Side-chain changes in a minibinder against a Clostridium helix-turn-helix domain protein

The binder covered a largely helical surface of a Clostridium helix-turn-helix domain protein, where exposed leucines, isoleucines, valines and a phenylalanine lay among polar and charged side chains. This 89-residue minibinder met it mainly with its second and third helices. All structures and outcomes here were computed, and none was tested in the laboratory.

Target sequence: MKKGEKLRLLRENKKLTREALGNEINYSPQMIYKIEVGEKEPSLKFLNTVIKYFEVPVSFFIDEVFDELFNDIRSKDLEDIIINKADLEYRGKILSREEREFILDSINKSLELYYKHININK

Starting binder: MSEEEKAEERLKRREEYLKKLREYNAKAIEMVEAGELDDIDIELFQATALKFNLASAKFYAAIKADSPKIEKYERIIKQALEQLEDLVN

Backbone model:
């Protein structure tokens, strides 16, 4: 479900017109309409406002584009992201290949411990 | 333009996008320290930066493979950068 469709669902569930919602969150009904129909991508400030108003988690506004990228990441493991990102930085330093390999090894070991923990507690 | 020259230009643009992400990350850190971003802003920034990094990795792979998805991933990158820019500027 796209972000605009999720916004429409929240608004309609509270039985609000776009004008009524716009008065509550200080956005024009025209802006709300454009976002709902997908003509305009909402700003993060807009999303912050509607998240607070409707009391939903940030994750509620994860759209299908984001899900598609995550699904493909199973076919393209975390290794590719860490090793192949050209300018992976930490605290203003571009990480070397050696630093990236160390981080990846640490992540893999942590995941191994986590999966062993789950298997122990089944 | 040769396929090699197209790929080189796309990789050069990718480096420019990565530079912008670094600038927005640095600005966001300053704004957090100044109390100008709340917890929801921080979560939204982090999720959008993650979307950028995933799309950037796929853009790189698509360029190397001459994939028909090159332009799709570049569009996602640009959209994420616009959202991050709006939050910190």
């Amino acid at each position: 479900m796209k972000k605009g469709e999720k916004l429409r669902l929240l608004r309609e569930n509270k039985k609000l017109t776009r004008e009524a919602l716009g008065n509550e969150i200080n956005y024009s009904p025209q802006m709300i309409y454009k976002i709902e129909v997908g003509e305009k991508e909402p700003s993060l400030k807009f999303l912050n406002t509607v998240i607070k108003y409707f009391e939903v988690p940030v994750s509620f506004f994860i759209d299908e584009v984001f899900d598609e990228l995550f699904n493909d990441i199973r076919s393209k493991d975390l290794e590719d992201i860490i090793i192949n990102k050209a300018d992976l930085e930490y605290r203003g330093k571009i990480l070397s290949r050696e630093e990236r390999e160390f981080i990846l090894d640490s992540i893999n070991k942590s995941l191994e411990l986590y999966y062993k923990h789950i298997n122990i507690n089944k | 333009m040769s396929e090699e020259e197209k790929a080189e230009e796309r990789l050069k643009r990718r480096e420019e996008y990565l530079k912008k992400l670094r600038e927005y990350n640095a600005k966001a850190i300053e704004m957090v320290e100044a109390g100008e971003l709340d917890d929801i802003d921080i979560e939204l920034f982090q999720a959008t930066a993650l979307k950028f990094n995933l799309a950037s990795a796929k853009f790189y792979a698509a360029i190397k493979a001459d994939s028909p998805k090159i332009e799709k991933y570049e569009r996602i990158i640009k959209q994420a950068l616009e959202q991050l820019e709006d939050l910190v500027n």

Each candidate was made from the current lead, initially the starting binder, and compared with it. Mutated residues always belong to the binder.

The first candidate carried R14→Q in helix 1, where the arginine grazed target K85. The mutation was predicted to be neutral, and the lead stayed. The pose shifted and glutamine found no steady partner, suggesting that the original contact mattered little.

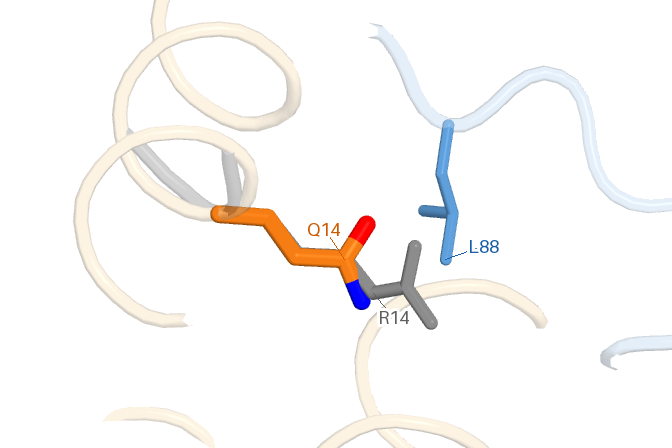
R14→Q near target L88, with the old binder overlaid on the new pose, the old side chain gray, the new one orange and target residues blue. Throughout, dashed lines are the polar contacts of just the one model drawn; the discussion ignores those that don't recur across predictions.

L37→Y changed a loop leucine that brushed target K45. This candidate was a far poorer predicted binder. It could not be placed with confidence, and so light an original contact did not explain the result.

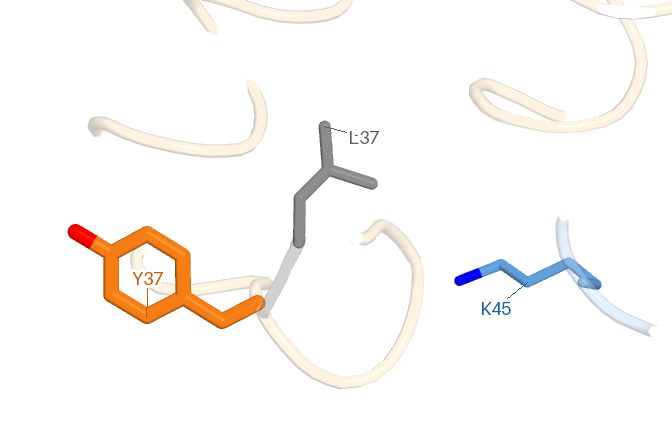
L37→Y beside target K45, with the variant overlaid on the earlier pose.

E43→K, L44→A and F45→Y came together in helix 2. Binder E43 had rested on target V58, binder L44 on target L44, L47, N48, I51 and V58, and binder F45 lightly on target L44. The modelled interface deteriorated sharply, leaving no reliable pose. Shrinking such a well-surrounded leucine was a likely cause, though the other mutations may have contributed.

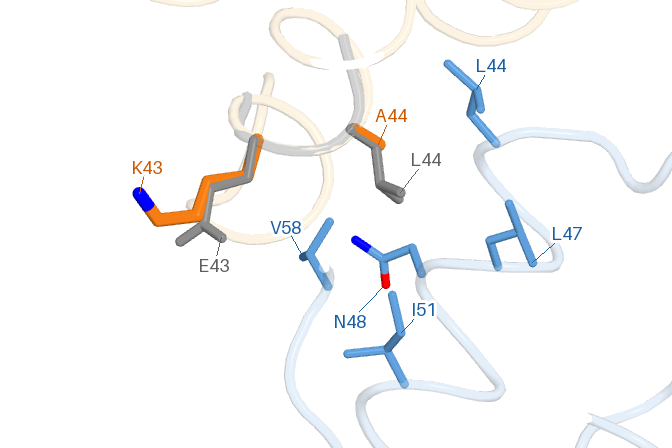
L44→A and E43→K by target L44, L47, N48, I51 and V58, with the variant overlaid on the earlier pose.

A55→I enlarged a helix 2 alanine that just reached target L69. It came out behind in the prediction. Isoleucine packed against L69, and the backbone of binder D86 gained a hydrogen bond to target K45, but the pose moved. The branched side chain may have needed more room than the site offered.

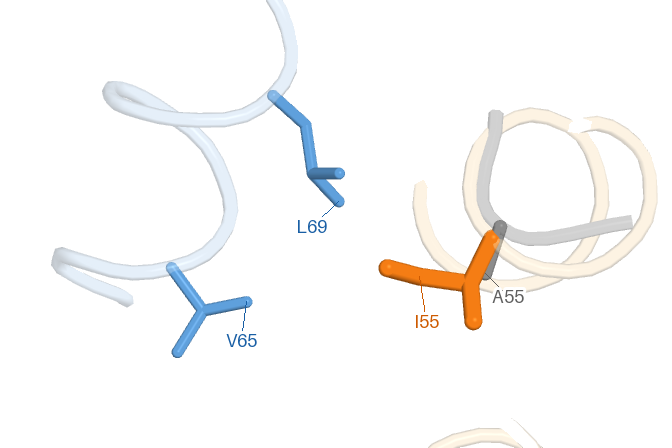
A55→I with target V65 and L69.

Another candidate combined L18→K, K51→L and L87→Y. Binder L18 had skimmed target K85, K51 had sat near the like charge of target K3, and L87 had lain against target L44 and K45. The set was predicted to be deleterious. Lysine 18 had no stable contact, leucine 51 met target V65, F66 and L69, and tyrosine kept both its partners. However, binder L44 lost target L44, and binder L54 lost target L69 and I73, which perhaps outweighed the new packing.

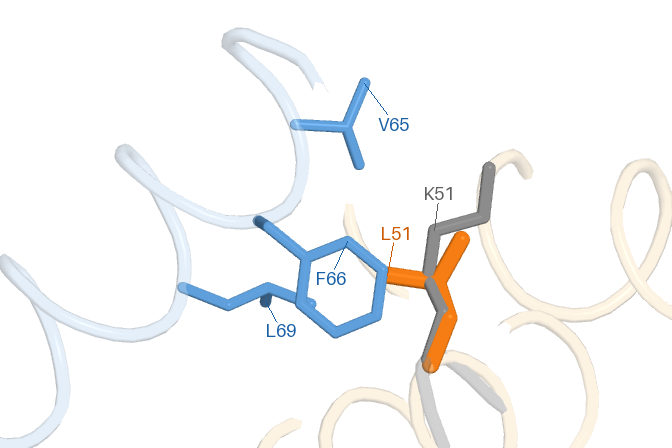
K51→L with target V65, F66 and L69, the old binder overlaid on the new pose.

D38→G removed a loop aspartate that hydrogen-bonded to target N48 and formed a salt bridge with target K52. The candidate fell far behind in the prediction. Glycine made neither interaction, and the binder shifted, gaining contacts with target N84 and R97. The aspartate probably anchored this end of the interface, and glycine may also have loosened the loop.

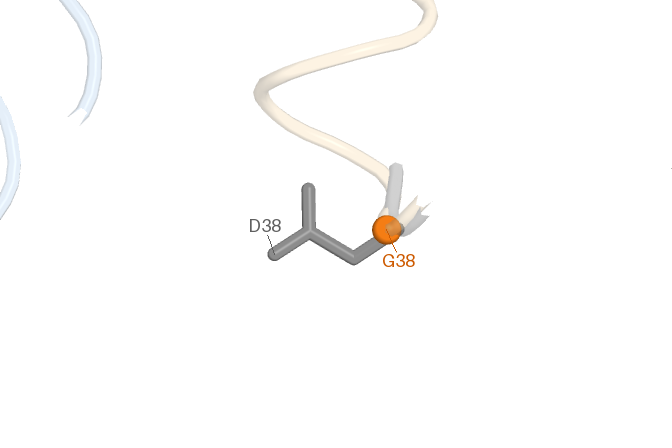
D38→G, with the old binder overlaid on the new pose and no target residue close enough to draw.

L87→H replaced the helix 3 leucine lying against target L44 and K45. The modelled interface deteriorated. Histidine kept only L44, although binder K51 gained a salt bridge with target D63. A polar ring may have suited this nonpolar contact less well.

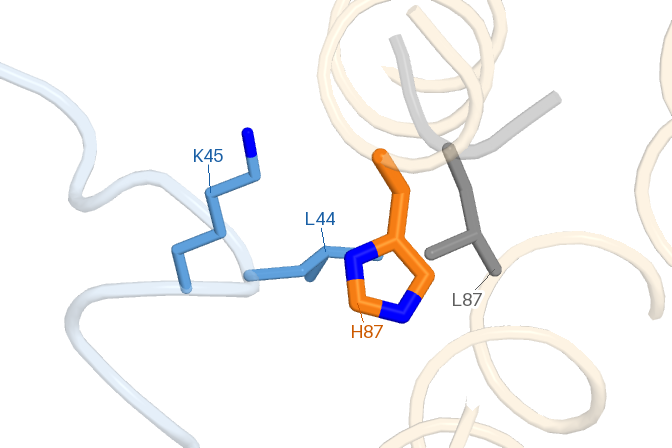
L87→H with target L44 and K45.

L50→F, K58→L and K64→L were combined in helix 2. Binder L50 had touched target F66, K58 had leaned on target D72, and K64 had no steady partner. The candidate was a better predicted binder and became the current lead, carrying all three mutations forward. In a shifted pose, phenylalanine reached target F66, F70 and Y114, leucine 58 covered target L69 and I73, and leucine 64 remained free. The backbone of binder D86 also bonded to target K45. Wider hydrophobic coverage was the likely benefit, though no mutation was isolated.

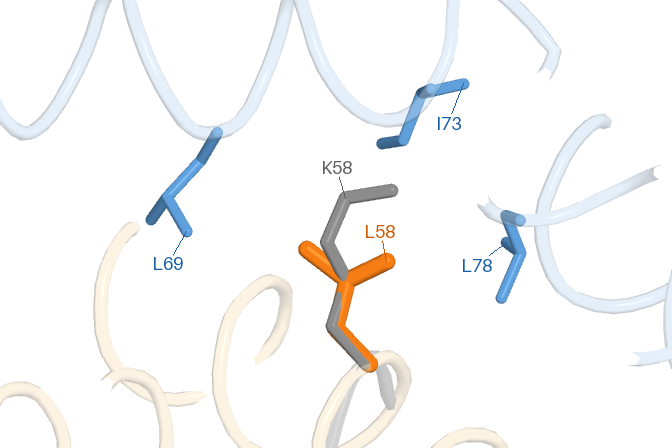
K58→L with target L69, I73 and L78, the old binder overlaid on the new pose.

L84→Q altered a helix 3 leucine in marginal contact with target L44. It was predicted to be deleterious. Glutamine held no steady contact and binder Q79 lost target E41, despite a new salt bridge between binder E8 and target R91. The leucine may have supported the binder's own helix packing.

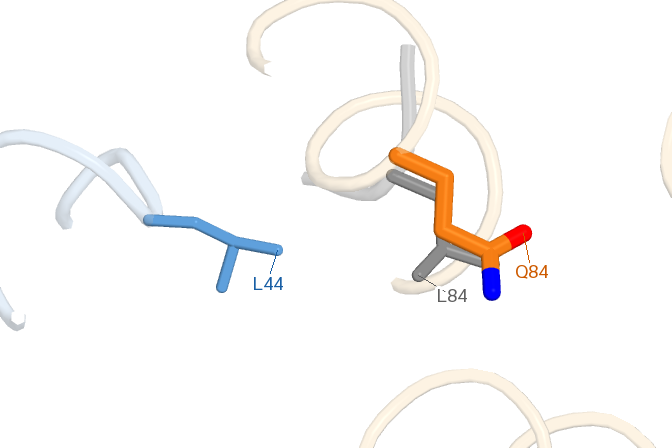
L84→Q near target L44.

The next candidate brought L44→K, F50→S and Q79→L. Binder L44 had occupied the patch around target L47, I51 and V58, F50 had met the target's aromatic cluster, and Q79 had touched target E41. It came out behind in the prediction. Neither the lysine nor the new leucine kept a partner, while serine retained target Y114 and hydrogen-bonded to target H117. The pose moved, and binder D38 lost both its polar links. Making two hydrophobic positions polar probably unseated the binder.

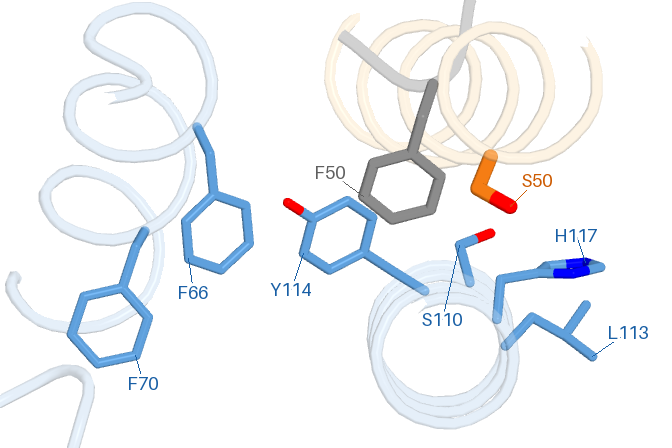
F50→S with target F66, F70, S110, L113, Y114 and H117.

D41→E, L64→N and A65→S all fell in helix 2. Binder D41 had hydrogen-bonded to target N48, L64 had been free of the target, and A65 had rested on target I81. The result was a poorer predicted binder. Glutamate preserved the bond and asparagine grazed target K85, but serine lost I81 and the backbone bond from binder D86 to target K45 disappeared. Either loss could have contributed.

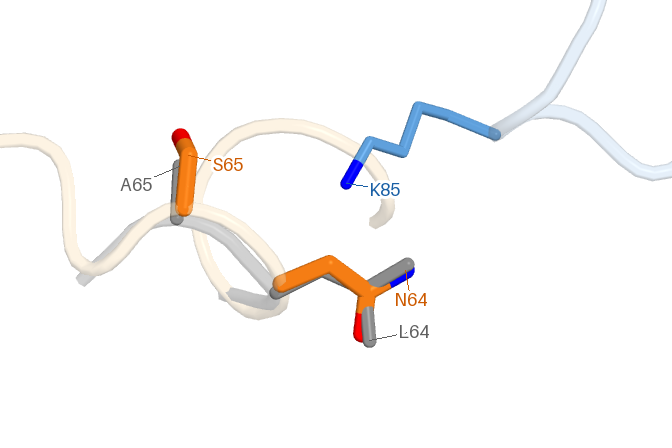
L64→N and A65→S near target K85, with the old binder overlaid on the new pose.

I40→Y in helix 2 was joined by I76→L and Q83→P in helix 3. Binder I40 had packed against target N48, I51 and K52, and I76 against target V65 and L69. Binder Q83 had touched target L44 and hydrogen-bonded to target E41 and the P42 backbone. The modelled interface deteriorated greatly. Tyrosine traded N48 for target V58, leucine kept its partners, and proline lost both hydrogen bonds. Binder F50 and L54 also left target F70. Proline may have distorted the helix, but the bulky tyrosine could have shared the blame.

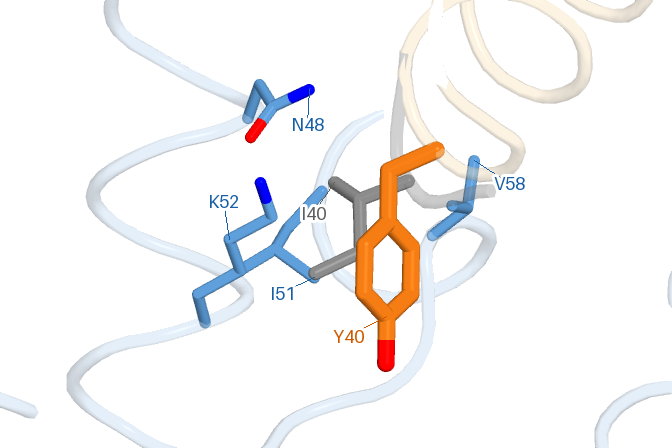
I40→Y with target N48, I51, K52 and V58.

D41→K came with the loop mutations S67→A and N89→M. Binder D41 had bonded to target N48, S67 had no regular partner, and N89 had brushed target K45. The combination was predicted to be strongly deleterious, and no dependable pose emerged. A positive charge near target K45 was a plausible cause, since the starting binder's aspartate had paired with that lysine.

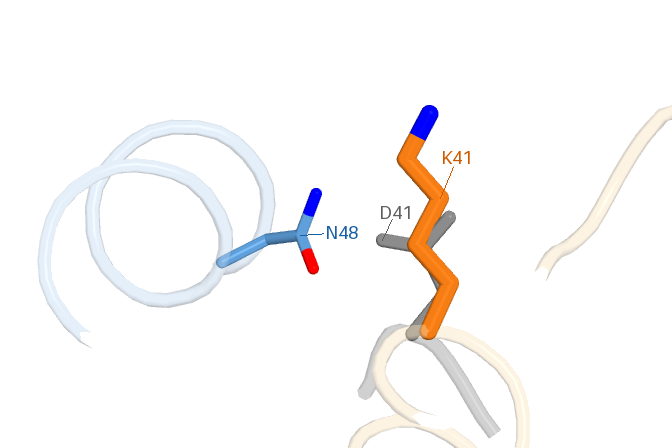
D41→K with target N48.

A further candidate held I40→L, the reversion F50→L, and D86→S. Binder I40 had contacted target N48, I51 and K52, F50 had contacted target F66, F70 and Y114, and D86 had bonded through its backbone to target K45. Predicted binding was poorer. Leucine 40 kept the same neighbours, but leucine 50 missed F70, and serine only skimmed target S43, L44 and K45. Those losses apparently outweighed a restored salt bridge between binder D41 and target K45.

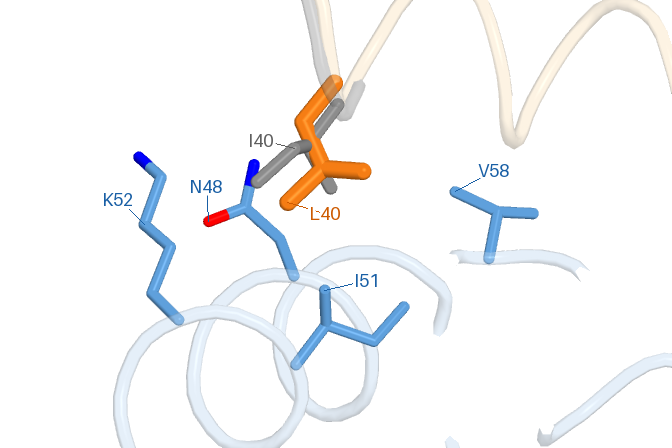
I40→L with target N48, I51, K52 and V58.

Y60→L in helix 2 accompanied K69→D and L87→Y in helix 3. Binder Y60 had lain against target Y90, K69 had formed salt bridges with target D72 and D77, and L87 had touched target L44. This candidate came out behind in the prediction. Leucine met target I103 instead, aspartate paired with target K76, and tyrosine reached target L44 and K45. Reversing a charge beside acidic residues may have hurt, although tyrosine 87 had also appeared in an earlier unfavourable combination.

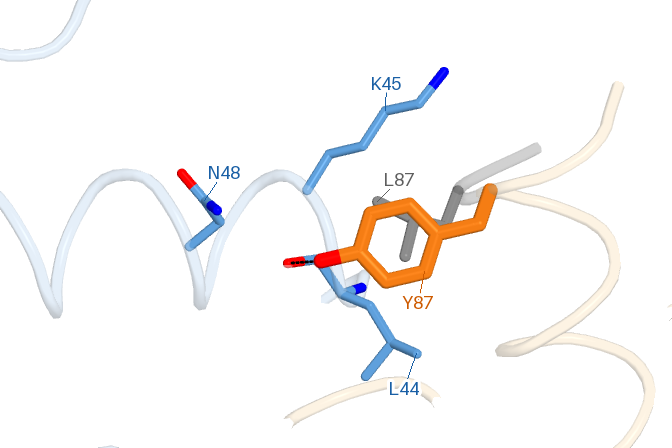
L87→Y with target L44, K45 and N48.

A47→L lengthened a helix 2 alanine that scarcely reached target F66. The modelled interface improved, and this candidate became the current lead. Leucine packed against target I62 and F66, probably filling a hydrophobic gap. Binder A55 also settled against target L69, while binder Q83 gave up its hydrogen bond to target E41.

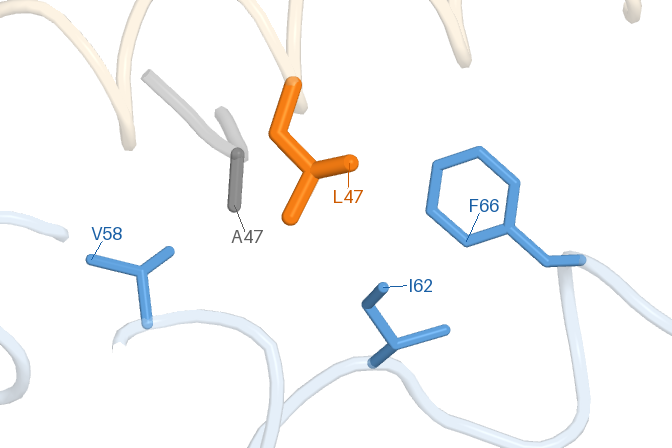
A47→L with target V58, I62 and F66.

That candidate was the best overall. With A47→L, L50→F, K58→L and K64→L, it was a better predicted binder than the starting design and had a confidently modelled interface.

Final binder: MSEEEKAEERLKRREEYLKKLREYNAKAIEMVEAGELDDIDIELFQLTAFKFNLASALFYAAILADSPKIEKYERIIKQALEQLEDLVN

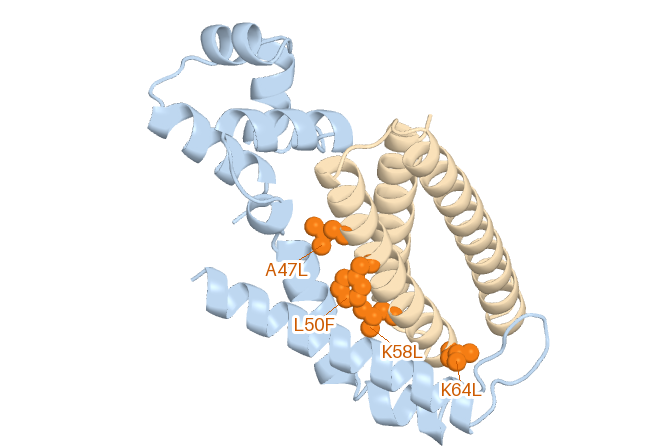
The whole final complex, with the target pale blue, the binder pale orange and side chains that differ from the start as orange spheres.

Taken together, the predictions favoured a hydrophobic stripe along binder helix 2. Binder I40 and L44 covered the patch around target I51, L47 reached target I62 and F66, F50 met target F66 and F70, and L54 and L58 covered target L69 and I73. Added bulk helped at binder position 47, whereas alanine fared better than isoleucine at 55. On helix 3, binder I76 and L87 extended the nonpolar contact.

At the edges, the predictions favoured binder D38 facing target N48 and K52, D41 facing target N48, K69 facing target D72, and Q83 bonding to the target's P42 backbone. Single mutations argued against binder glycine 38, tyrosine 37, glutamine 84 and histidine 87. With less certainty, combined mutations argued against a small or charged residue at binder position 44, a smaller one at 50, lysine at 41, and proline within helix 3.